Our target was a WYL domain-containing protein from Brevibacillus, possibly just one domain of it: MRSELERYCQRQQTVELIYLSRSGETTKRAVKIIAVNGDRIKAYCYTRRAYRVFCLANILAVAPRDDQAAGM

Our starting binder was an antibody Fv: VH: EVQLQQSGPDLVKPGASVKISCKTSGYNFLQEAIHWVKQSHGKSLEWIGGIAPLVDITSYNQKFKDKATMTVDKSSSTGYMELRSLTSEDSAVYYCTRAESTEPDGDYLAYWGQGTLVTVSS VL: DIQMTQTTSSLSASLGDRVTITCSASQGIKNELNWYQQKPDGTVKLLIYYASTRSSGVPSRFSGSGSGTDYSLTISNLEPEDIATYYCQQSYSYPYTFGGGTKLEIK

Modelled complex:
């Protein structure tokens, strides 16, 4: 997971995260990863239109999202 | 330390435009959003909008969409807000702020500039 | 748009008192609620974020609580520097919106 996220960060690849919230709910987030720091990632979240921080351990899945990459 | 330093006060004529600057330091300009807030005399705070420098995405309060234009200069780590077609209703203090978040949900306006007084003469 | 209501517009209290300022939202905001202090000179400072988390450097006499639509800021052991106007603000959805403010005076 970590090395895959680092690779997406370096490529500036927009991804879709499946994320487990602290409440136990899962959410889908379209993000551009800015940094992978320790146990967290910093990203721009297109879903919320804001910068957000995600706990690495709560990322259940990641997949590339090509429609955001085509924009630049 | 994070600092947001705004341009000085402006006295302007009705119908003119004004551009307020917000020079930032102490953090990576591309990694945090700049937001703008209006406060008319004796009134509450109104959110104008926010801009995310990394992705060049702006989010405007619909109330201000035809009044305000937010831009950034990445090379100088400076945000700008231009107000056009000024009227007495635009006389207010304008703040720039830097948003911050430590969670997947919610952010907060963690750092505030000193405010810029705009006075529209009648 | 989410309406934020602070029903008390001004409040007078004595030094050493404990006060509670309330804020309600027109819909649930899932604790995406922040509190700000504005001093008489116009300076604005973040106090509380995520309903209950104190910002760095904020004295422990400030605390936030609430959930859903109903939130509060409590200030214990009032000090002269607490003369200010206090605003709640939701960050749950755009546009971000503020309460009308509660002006605190110390008699």
């Amino acid at each position: 997971m970590r090395s895959e996220l680092e690779r997406y960060c370096q490529r500036q690849q927009t991804v879709e995260l499946i994320y487990l919230s602290r409440s136990g709910e899962t959410t889908k987030r379209a993000v551009k990863i800015i940094a992978v720091n320790g146990d967290r990632i910093k990203a721009y979240c297109y879903t919320r239109r804001a910068y957000r921080v995600f706990c690495l351990a709560n990322i259940l899945a990641v997949a590339p999202r090509d429609d955001q990459a085509a924009g630049m | 330390e994070v600092q947001l330093q705004q341009s000085g006060p402006d006295l302007v004529k009705p119908g003119a435009s004004v551009k307020i600057s917000c020079k930032t330091s102490g953090y990576n300009f591309l990694q945090e959003a700049i937001h703008w807030v209006k406060q008319s005399h004796g009134k509450s705070l109104e959110w104008i909008g926010g801009i995310a420098p990394l992705v060049d995405i702006t989010s405007y309060n619909q109330k201000f969409k035809d009044k305000a234009t937010m831009t950034v200069d990445k090379s100088s780590s400076t945000g700008y807000m231009e107000l056009r077609s000024l009227t007495s209703e635009d006389s207010a203090v304008y703040y720039c702020t830097r948003a911050e978040s430590t969670e997947p949900d919610g952010d907060y306006l963690a750092y505030w500039g000193q405010g810029t007084l705009v006075t529209v003469s009648s | 748009d989410i309406q934020m209501t602070q029903t008390t517009s001004s409040l007078s209290a004595s030094l050493g008192d404990r006060v509670t300022i309330t804020c309600s939202a027109s819909q649930g905001i899932k604790n995406e609620l922040n509190w700000y202090q504005q001093k008489p000179d116009g300076t604005v400072k973040l106090l509380i974020y995520y309903a209950s988390t104190r910002s760095s450097g904020v004295p422990s006499r400030f605390s936030g609580s609430g959930s859903g639509t109903d939130y509060s800021l409590t200030i214990s052991n009032l000090e002269p520097e607490d003369i200010a106007t206090y605003y709640c603000q939701q960050s749950y959805s755009y546009p971000y919106t503020f309460g009308g403010g509660t002006k605190l005076e110390i008699k």

The site lay mostly on strands, where I34, Y44 and Y51 offered hydrophobic surface beside the positive charges of R29, K42, R48 and R52. CDR-H1 and CDR-H2 gathered around Y51, CDR-H3 reached across R52 toward Y19, and VL met R48 and R49.

Numbering is sequential along each chain; binder residues carry VH or VL, and unprefixed residues are the target's. All the structures and binding effects here were computed, and only experiments could confirm them.

## Variant 1: VH A33P

The VH A33P change was predicted to hurt binding badly. In CDR-H1, proline rested against Y51 just as alanine had, while over in CDR-H3, VH E103 lost its backbone hydrogen bond to V53. Proline restricts the backbone and lacks an amide hydrogen, so the trouble may have been one of shape.

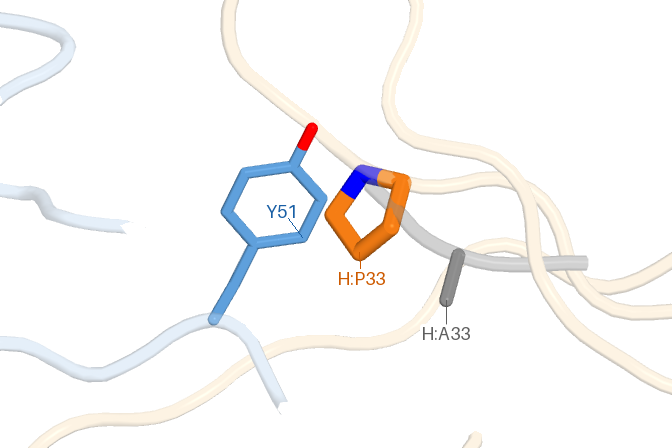
VH A33P beside Y51, with the old side chain in gray, the new one in orange and the target in blue. Here and below, any dashes link polar atoms that lie close in one sampled model; the text goes by what most predictions agree on, which may be fewer bonds.

## Variant 2: VH S101A

With VH S101A, predicted binding held steady, and the working design kept its serine. Either residue at this CDR-H3 position lay against R52, suggesting that the hydroxyl added little. Notice that the bond from VH E103 to V53 disappeared here too, so its loss alone could hardly explain a poor result.

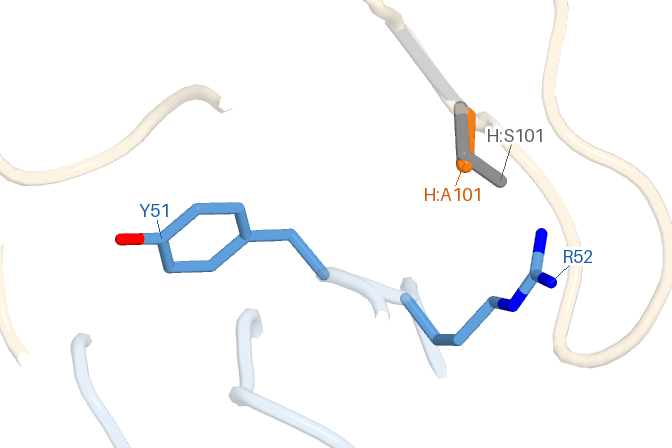
VH S101A with the target's Y51 and R52.

## Variant 3: VL E32D

With VL E32D in place, the binder was predicted to underperform the working design. The CDR-L1 glutamate had formed a salt bridge with R48, whereas aspartate found no lasting partner. It carried the same charge but was one methylene shorter, and probably could not reach. Elsewhere, VH S101 gained a hydrogen bond to the Y51 backbone, and VH E103 lost its bond to V53.

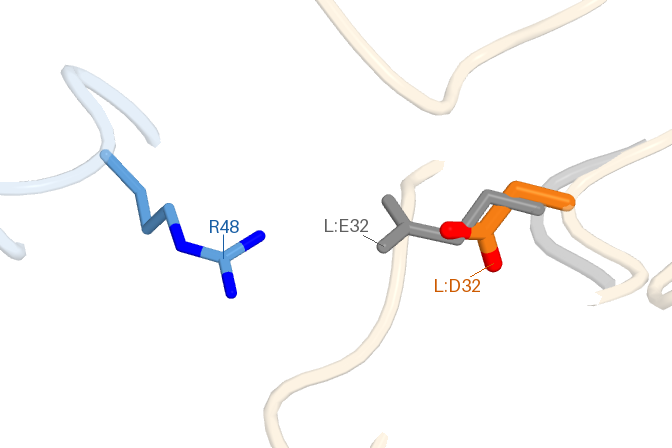
VL E32D and the target's R48.

## Variant 4: VH D105Y

The VH D105Y change hurt computed binding severely. This CDR-H3 aspartate had paired with both R29 and R48. Tyrosine instead leaned on R22 and made a backbone hydrogen bond to R52, and the V53 bond again dropped out. Aromatic packing was apparently a poor substitute for a negative charge between arginines.

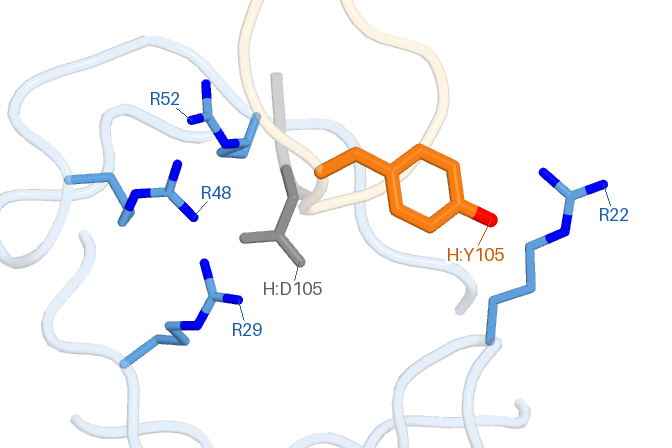
VH D105Y among R22, R29, R48 and R52.

## Variant 5: VH I57L/S101W

With VH I57L/S101W, modelled binding weakened sharply. In CDR-H2, leucine preserved the contacts with Y44 and Y46, while tryptophan spread beyond R52 onto K42, Y51 and V53. Around it, VH L54 left Y51, and VH E103 lost its V53 bond and replaced VH P104 against Y19. The large ring may have crowded its neighbours, though neither mutation was tested alone.

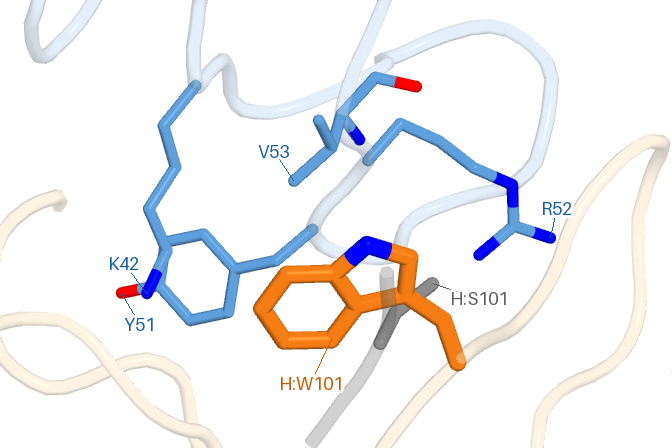
VH S101W with K42, Y51, R52 and V53.

## Variant 6: VH S101R

With VH S101R in place, the binder fell short of the working design in the prediction. Arginine lay against Y51 and R52 and hydrogen-bonded to the Y51 backbone, but it brought positive charge close to K42 and R52, which probably repelled it. Although VH E103 picked up Y19 and C55, CDR-H3 lost backbone bonds to V53 and R29.

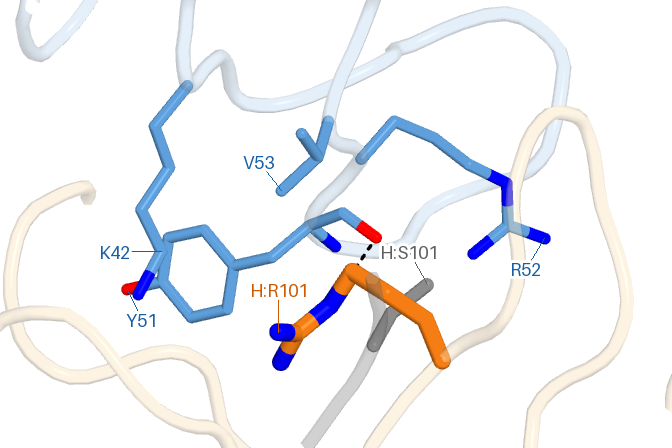
VH S101R near K42, Y51, R52 and V53.

## Variant 7: VH L54Y

The VH L54Y change was predicted to help binding, and this variant became the working design. The CDR-H2 leucine had packed against I34 and Y51, with a backbone hydrogen bond to Y51. Tyrosine kept all of that, extended to K32 and hydrogen-bonded to Q12. A ring tipped with a hydroxyl plausibly suited this hydrophobic patch and its polar rim.

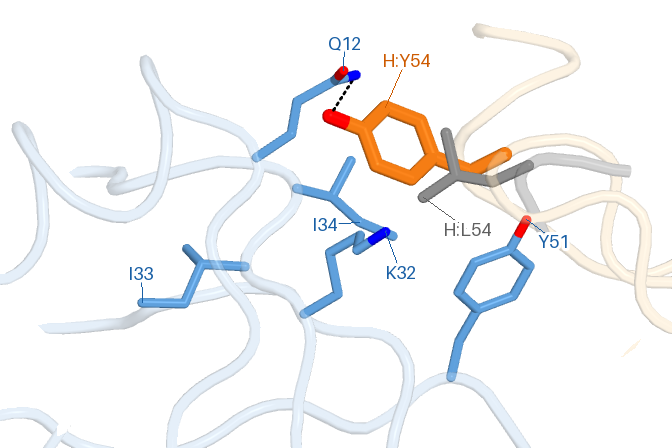
VH L54Y with Q12, K32, I33, I34 and Y51.

## Variant 8: VH I57L/S59W

With VH I57L/S59W, predicted binding weakened. Leucine again held Y44 and Y46, and tryptophan, also in CDR-H2, settled against R49, which serine had only grazed. CDR-H3 gained hydrogen bonds to Y51 and Y19, but VH P104 lost its backbone bond to R29. Both variants containing VH I57L did poorly, so we cannot simply blame their tryptophans.

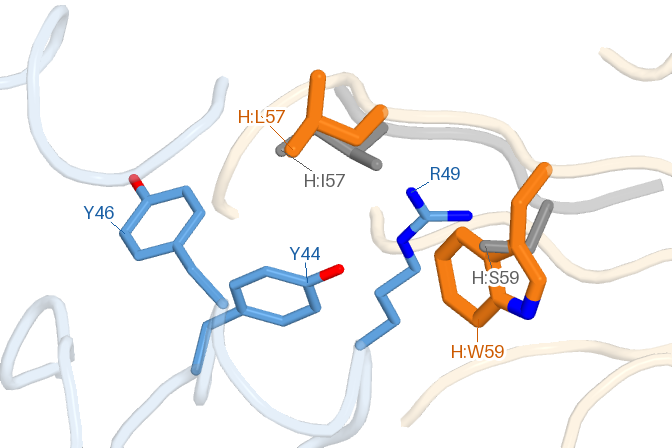
VH I57L/S59W beside Y44, Y46 and R49.

## Variant 9: VH Q31L/E103S

With VH Q31L/E103S in place, the binder was predicted to outperform the working design, and both mutations were carried forward. In CDR-H1, leucine retained glutamine's contact with I34 and its backbone bond to K42. In CDR-H3, serine gave up the R22 salt bridge but kept the backbone bond to V53. VH Y54 also slipped off K32. Leucine may have matched the nonpolar I34 better, or serine may have fitted the loop more easily; their contributions were not separated.

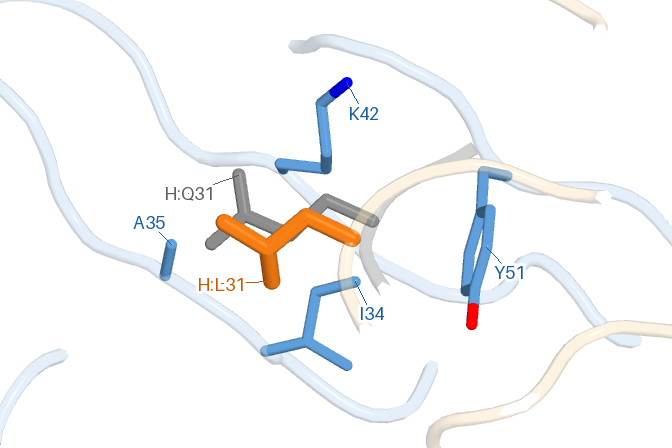
VH Q31L with I34, A35, K42 and Y51.

## Variant 10: VH Y54N/S101M

The VH Y54N/S101M change greatly hurt modelled binding. Asparagine kept the I34 contact and the backbone bond to Y51, but lost tyrosine's packing against Y51 and its hydrogen bond to Q12. Methionine reached beyond R52 to Y51 and V53. Losing the ring was a plausible cause, given variant 7, although methionine may have shared the blame.

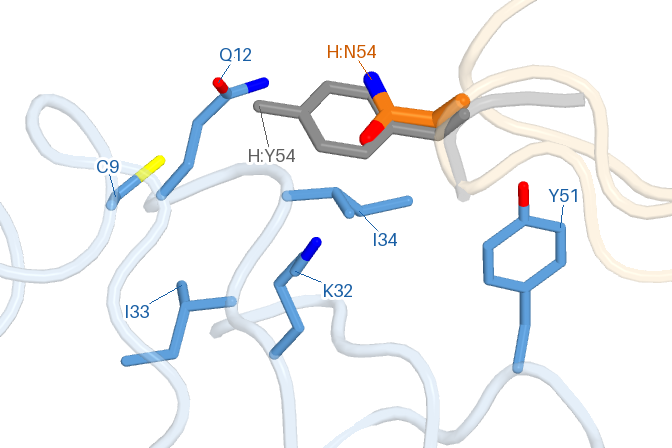
VH Y54N with nearby Q12, K32, I34 and Y51.

## Variant 11: VH T58K

With VH T58K, computed binding stayed about level, and the mutation was not kept. Neither threonine nor lysine at this CDR-H2 position made a persistent contact with the target, which was probably why an extra positive charge was tolerated.

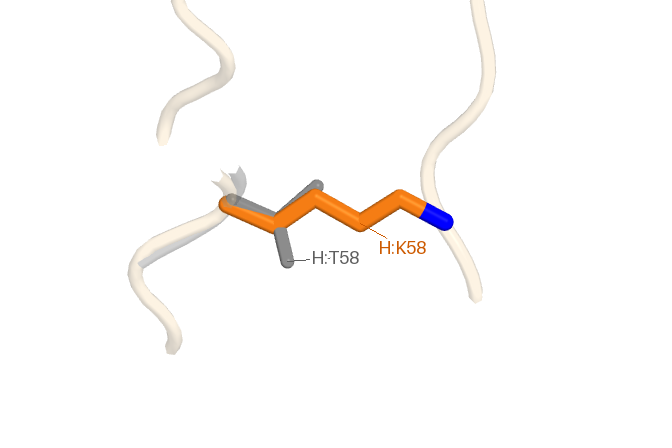
VH T58K, with no target residue close enough to draw.

## Variant 12: VH P53W/D107E

With VH P53W/D107E in place, the binder was expected to trail the working design. The CDR-H2 proline had sat against Y51, which tryptophan only brushed. In CDR-H3, glutamate failed to keep aspartate's salt bridge with R52, and VL S91 lost a backbone bond to R48. Either larger side chain could have spoiled the fit.

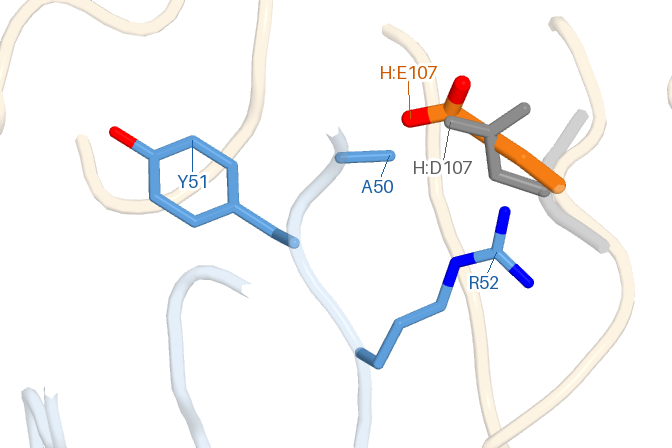
VH D107E beside A50, Y51 and R52.

## Variant 13: VH T58M

The VH T58M change was neutral for predicted binding, so threonine stayed. Methionine engaged the target no more than threonine or lysine had. With polar, charged and hydrophobic residues faring alike, this position seemed to lie outside the interface.

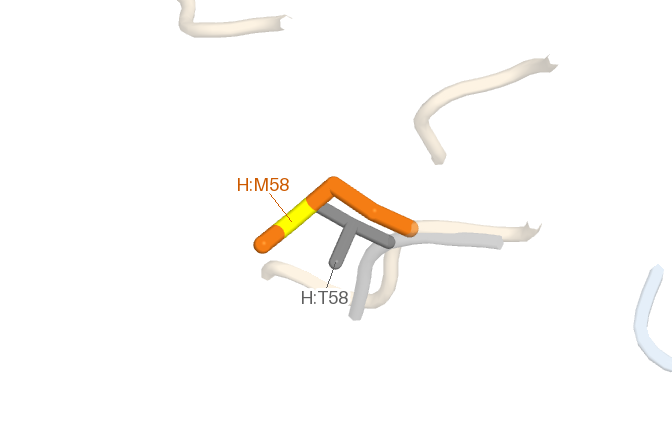
VH T58M, with no target residue within drawing distance.

## Variant 14: VH A52H/P104A

With VH A52H/P104A, modelled binding held steady, and the working design was unchanged. In CDR-H2, histidine added A50 to alanine's contacts with Y44 and Y51. In CDR-H3, alanine preserved proline's packing against Y19 and F54 and its backbone bonds to R29 and R52, and also bonded to the V53 backbone. Meanwhile VH L31 came away from I34, so gains and losses may have cancelled.

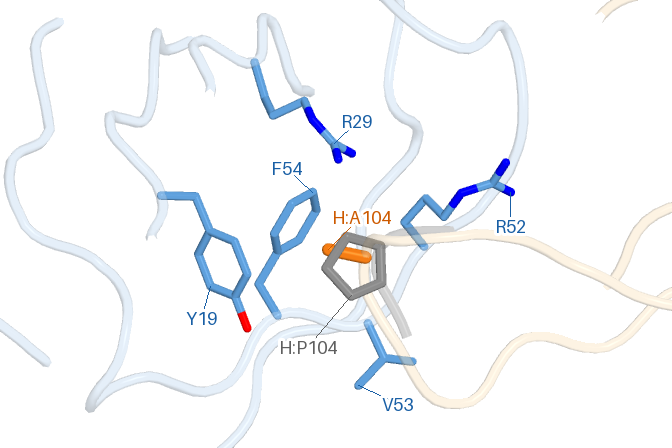
VH P104A with Y19, R29, R52, V53 and F54.

## Variant 15: VH S103V

With VH S103V in place, the binder was predicted to do worse than the working design. Valine traded serine's backbone bond to V53 for packing against V53, F54 and C55. Next door, VH P104 lost hold of Y19 and R29, and farther off, VH L31 left I34. The branched side chain may have pushed the loop out of position.

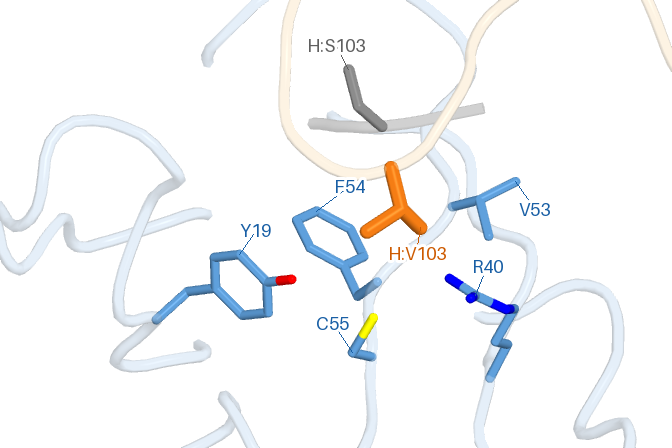
VH S103V among Y19, R40, V53, F54 and C55.

## Variant 16: VL S91F

The VL S91F change hurt predicted binding. This CDR-L3 position bonded to R48 through its backbone both before and after, and the ring found no target contact of its own. VH S101 even gained a hydrogen bond to K42 and contact with Y51. The contacts did not explain the decline.

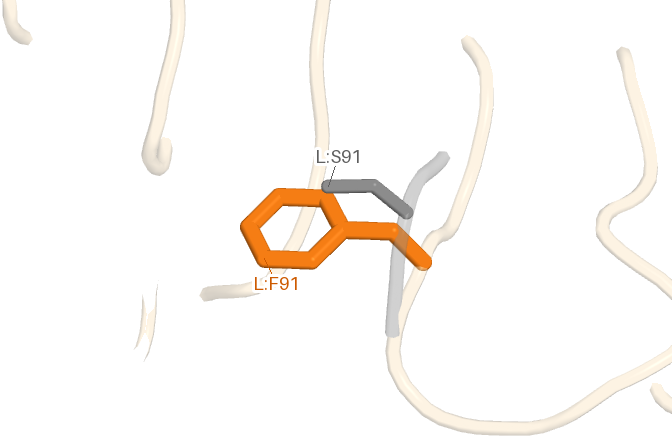
VL S91F, with no target residue near enough to show.

## Variant 17: VH L30D/G106A

With VH L30D/G106A, computed binding was about the same, and neither mutation was adopted. In CDR-H1, aspartate kept leucine's hydrogen bond to Y51, presumably because it came from the backbone. In CDR-H3, glycine had skimmed R48 and R52, and alanine skimmed only R52. VH Y54 regained K32, while VH D107 lost its salt bridge with R52 at no evident net cost.

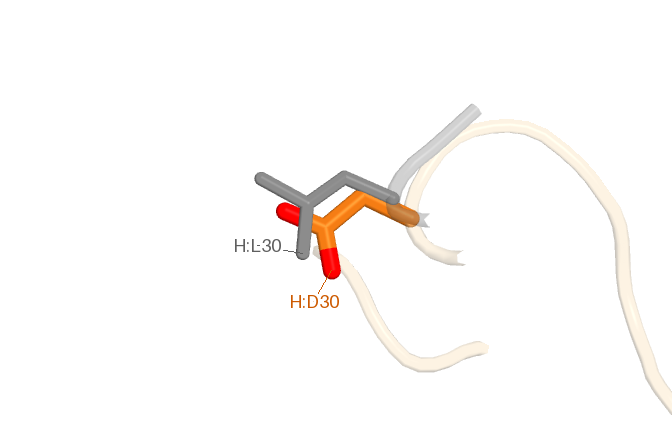
VH L30D, with no target residue close enough to appear.

## Variant 18: VH S101Q/G106D

With VH S101Q/G106D in place, the binder was predicted to outperform the working design, and replaced it. Glutamine lay against Y51 as well as serine's partner, R52. Aspartate made only glancing contact with R52, and the VH D107 salt bridge was lost. Glutamine may have filled space without adding positive charge, and aspartate may have suited the basic surroundings, but neither can be credited alone.

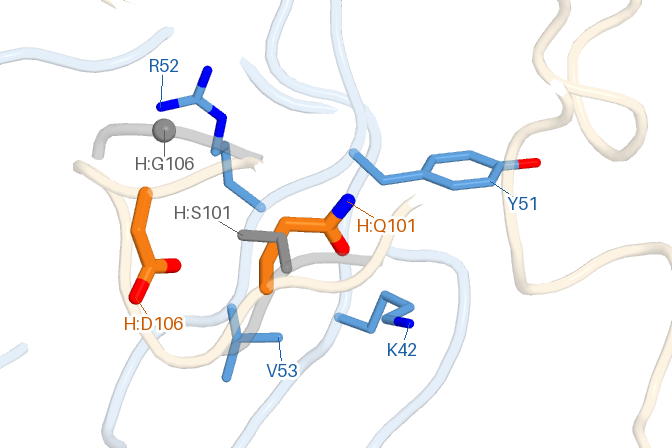
VH S101Q/G106D with K42, Y51, R52 and V53.

## The resulting design

That last variant was the best overall, combining VH Q31L/L54Y/S101Q/E103S/G106D with an unchanged VL. Its interface was modelled with confidence, and it was predicted to bind far better than the start.

Here is its sequence: VH: EVQLQQSGPDLVKPGASVKISCKTSGYNFLLEAIHWVKQSHGKSLEWIGGIAPYVDITSYNQKFKDKATMTVDKSSSTGYMELRSLTSEDSAVYYCTRAEQTSPDDDYLAYWGQGTLVTVSS VL: DIQMTQTTSSLSASLGDRVTITCSASQGIKNELNWYQQKPDGTVKLLIYYASTRSSGVPSRFSGSGSGTDYSLTISNLEPEDIATYYCQQSYSYPYTFGGGTKLEIK

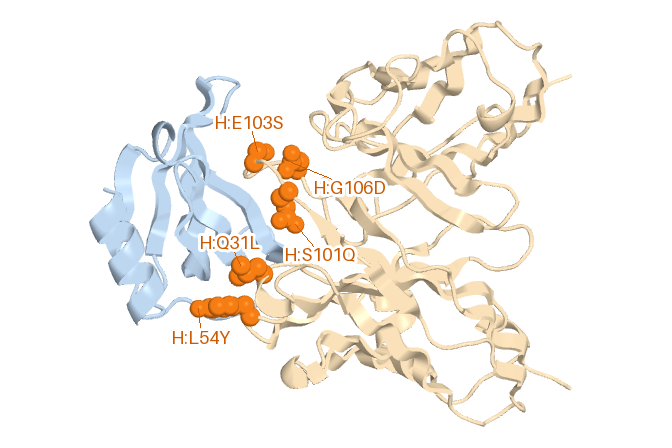
The whole final complex, with the target in pale blue, the binder in pale orange and side chains that differ from the start as orange spheres.

So what did this target want from a binder? First, the predictions favored acids that could reach its basic residues: aspartate at VH 105 for R29 and R48, and the full length of glutamate at VL 32 for R48. VH E32 paired with K42 but was never varied, whereas the VH D107 salt bridge appeared dispensable.

Second, they favored hydrophobic cover over I34, Y44 and Y51. Tyrosine at VH 54 was the only gain isolated to a single mutation, although its Q12 bond was absent from the final model. VH L31, A33, A52, P53, V55 and I57 completed that surface.

Third, they favored a CDR-H3 whose backbone lay along the target, with serine rather than valine at VH 103 and a compact residue at VH 104 against Y19 and F54. VH 101 accepted serine or alanine, and glutamine did well there alongside VH D106. CDR-L3 held R48 and R49 through VL S91, Y92 and Y94.

The predictions argued against proline at VH 33, phenylalanine at VL 91 and, less cleanly, the paired mutations that introduced tryptophan or removed the VH 54 ring. On this basic surface, they also warned against placing a positive charge beside K42 and R52, or giving up either acid that held R48.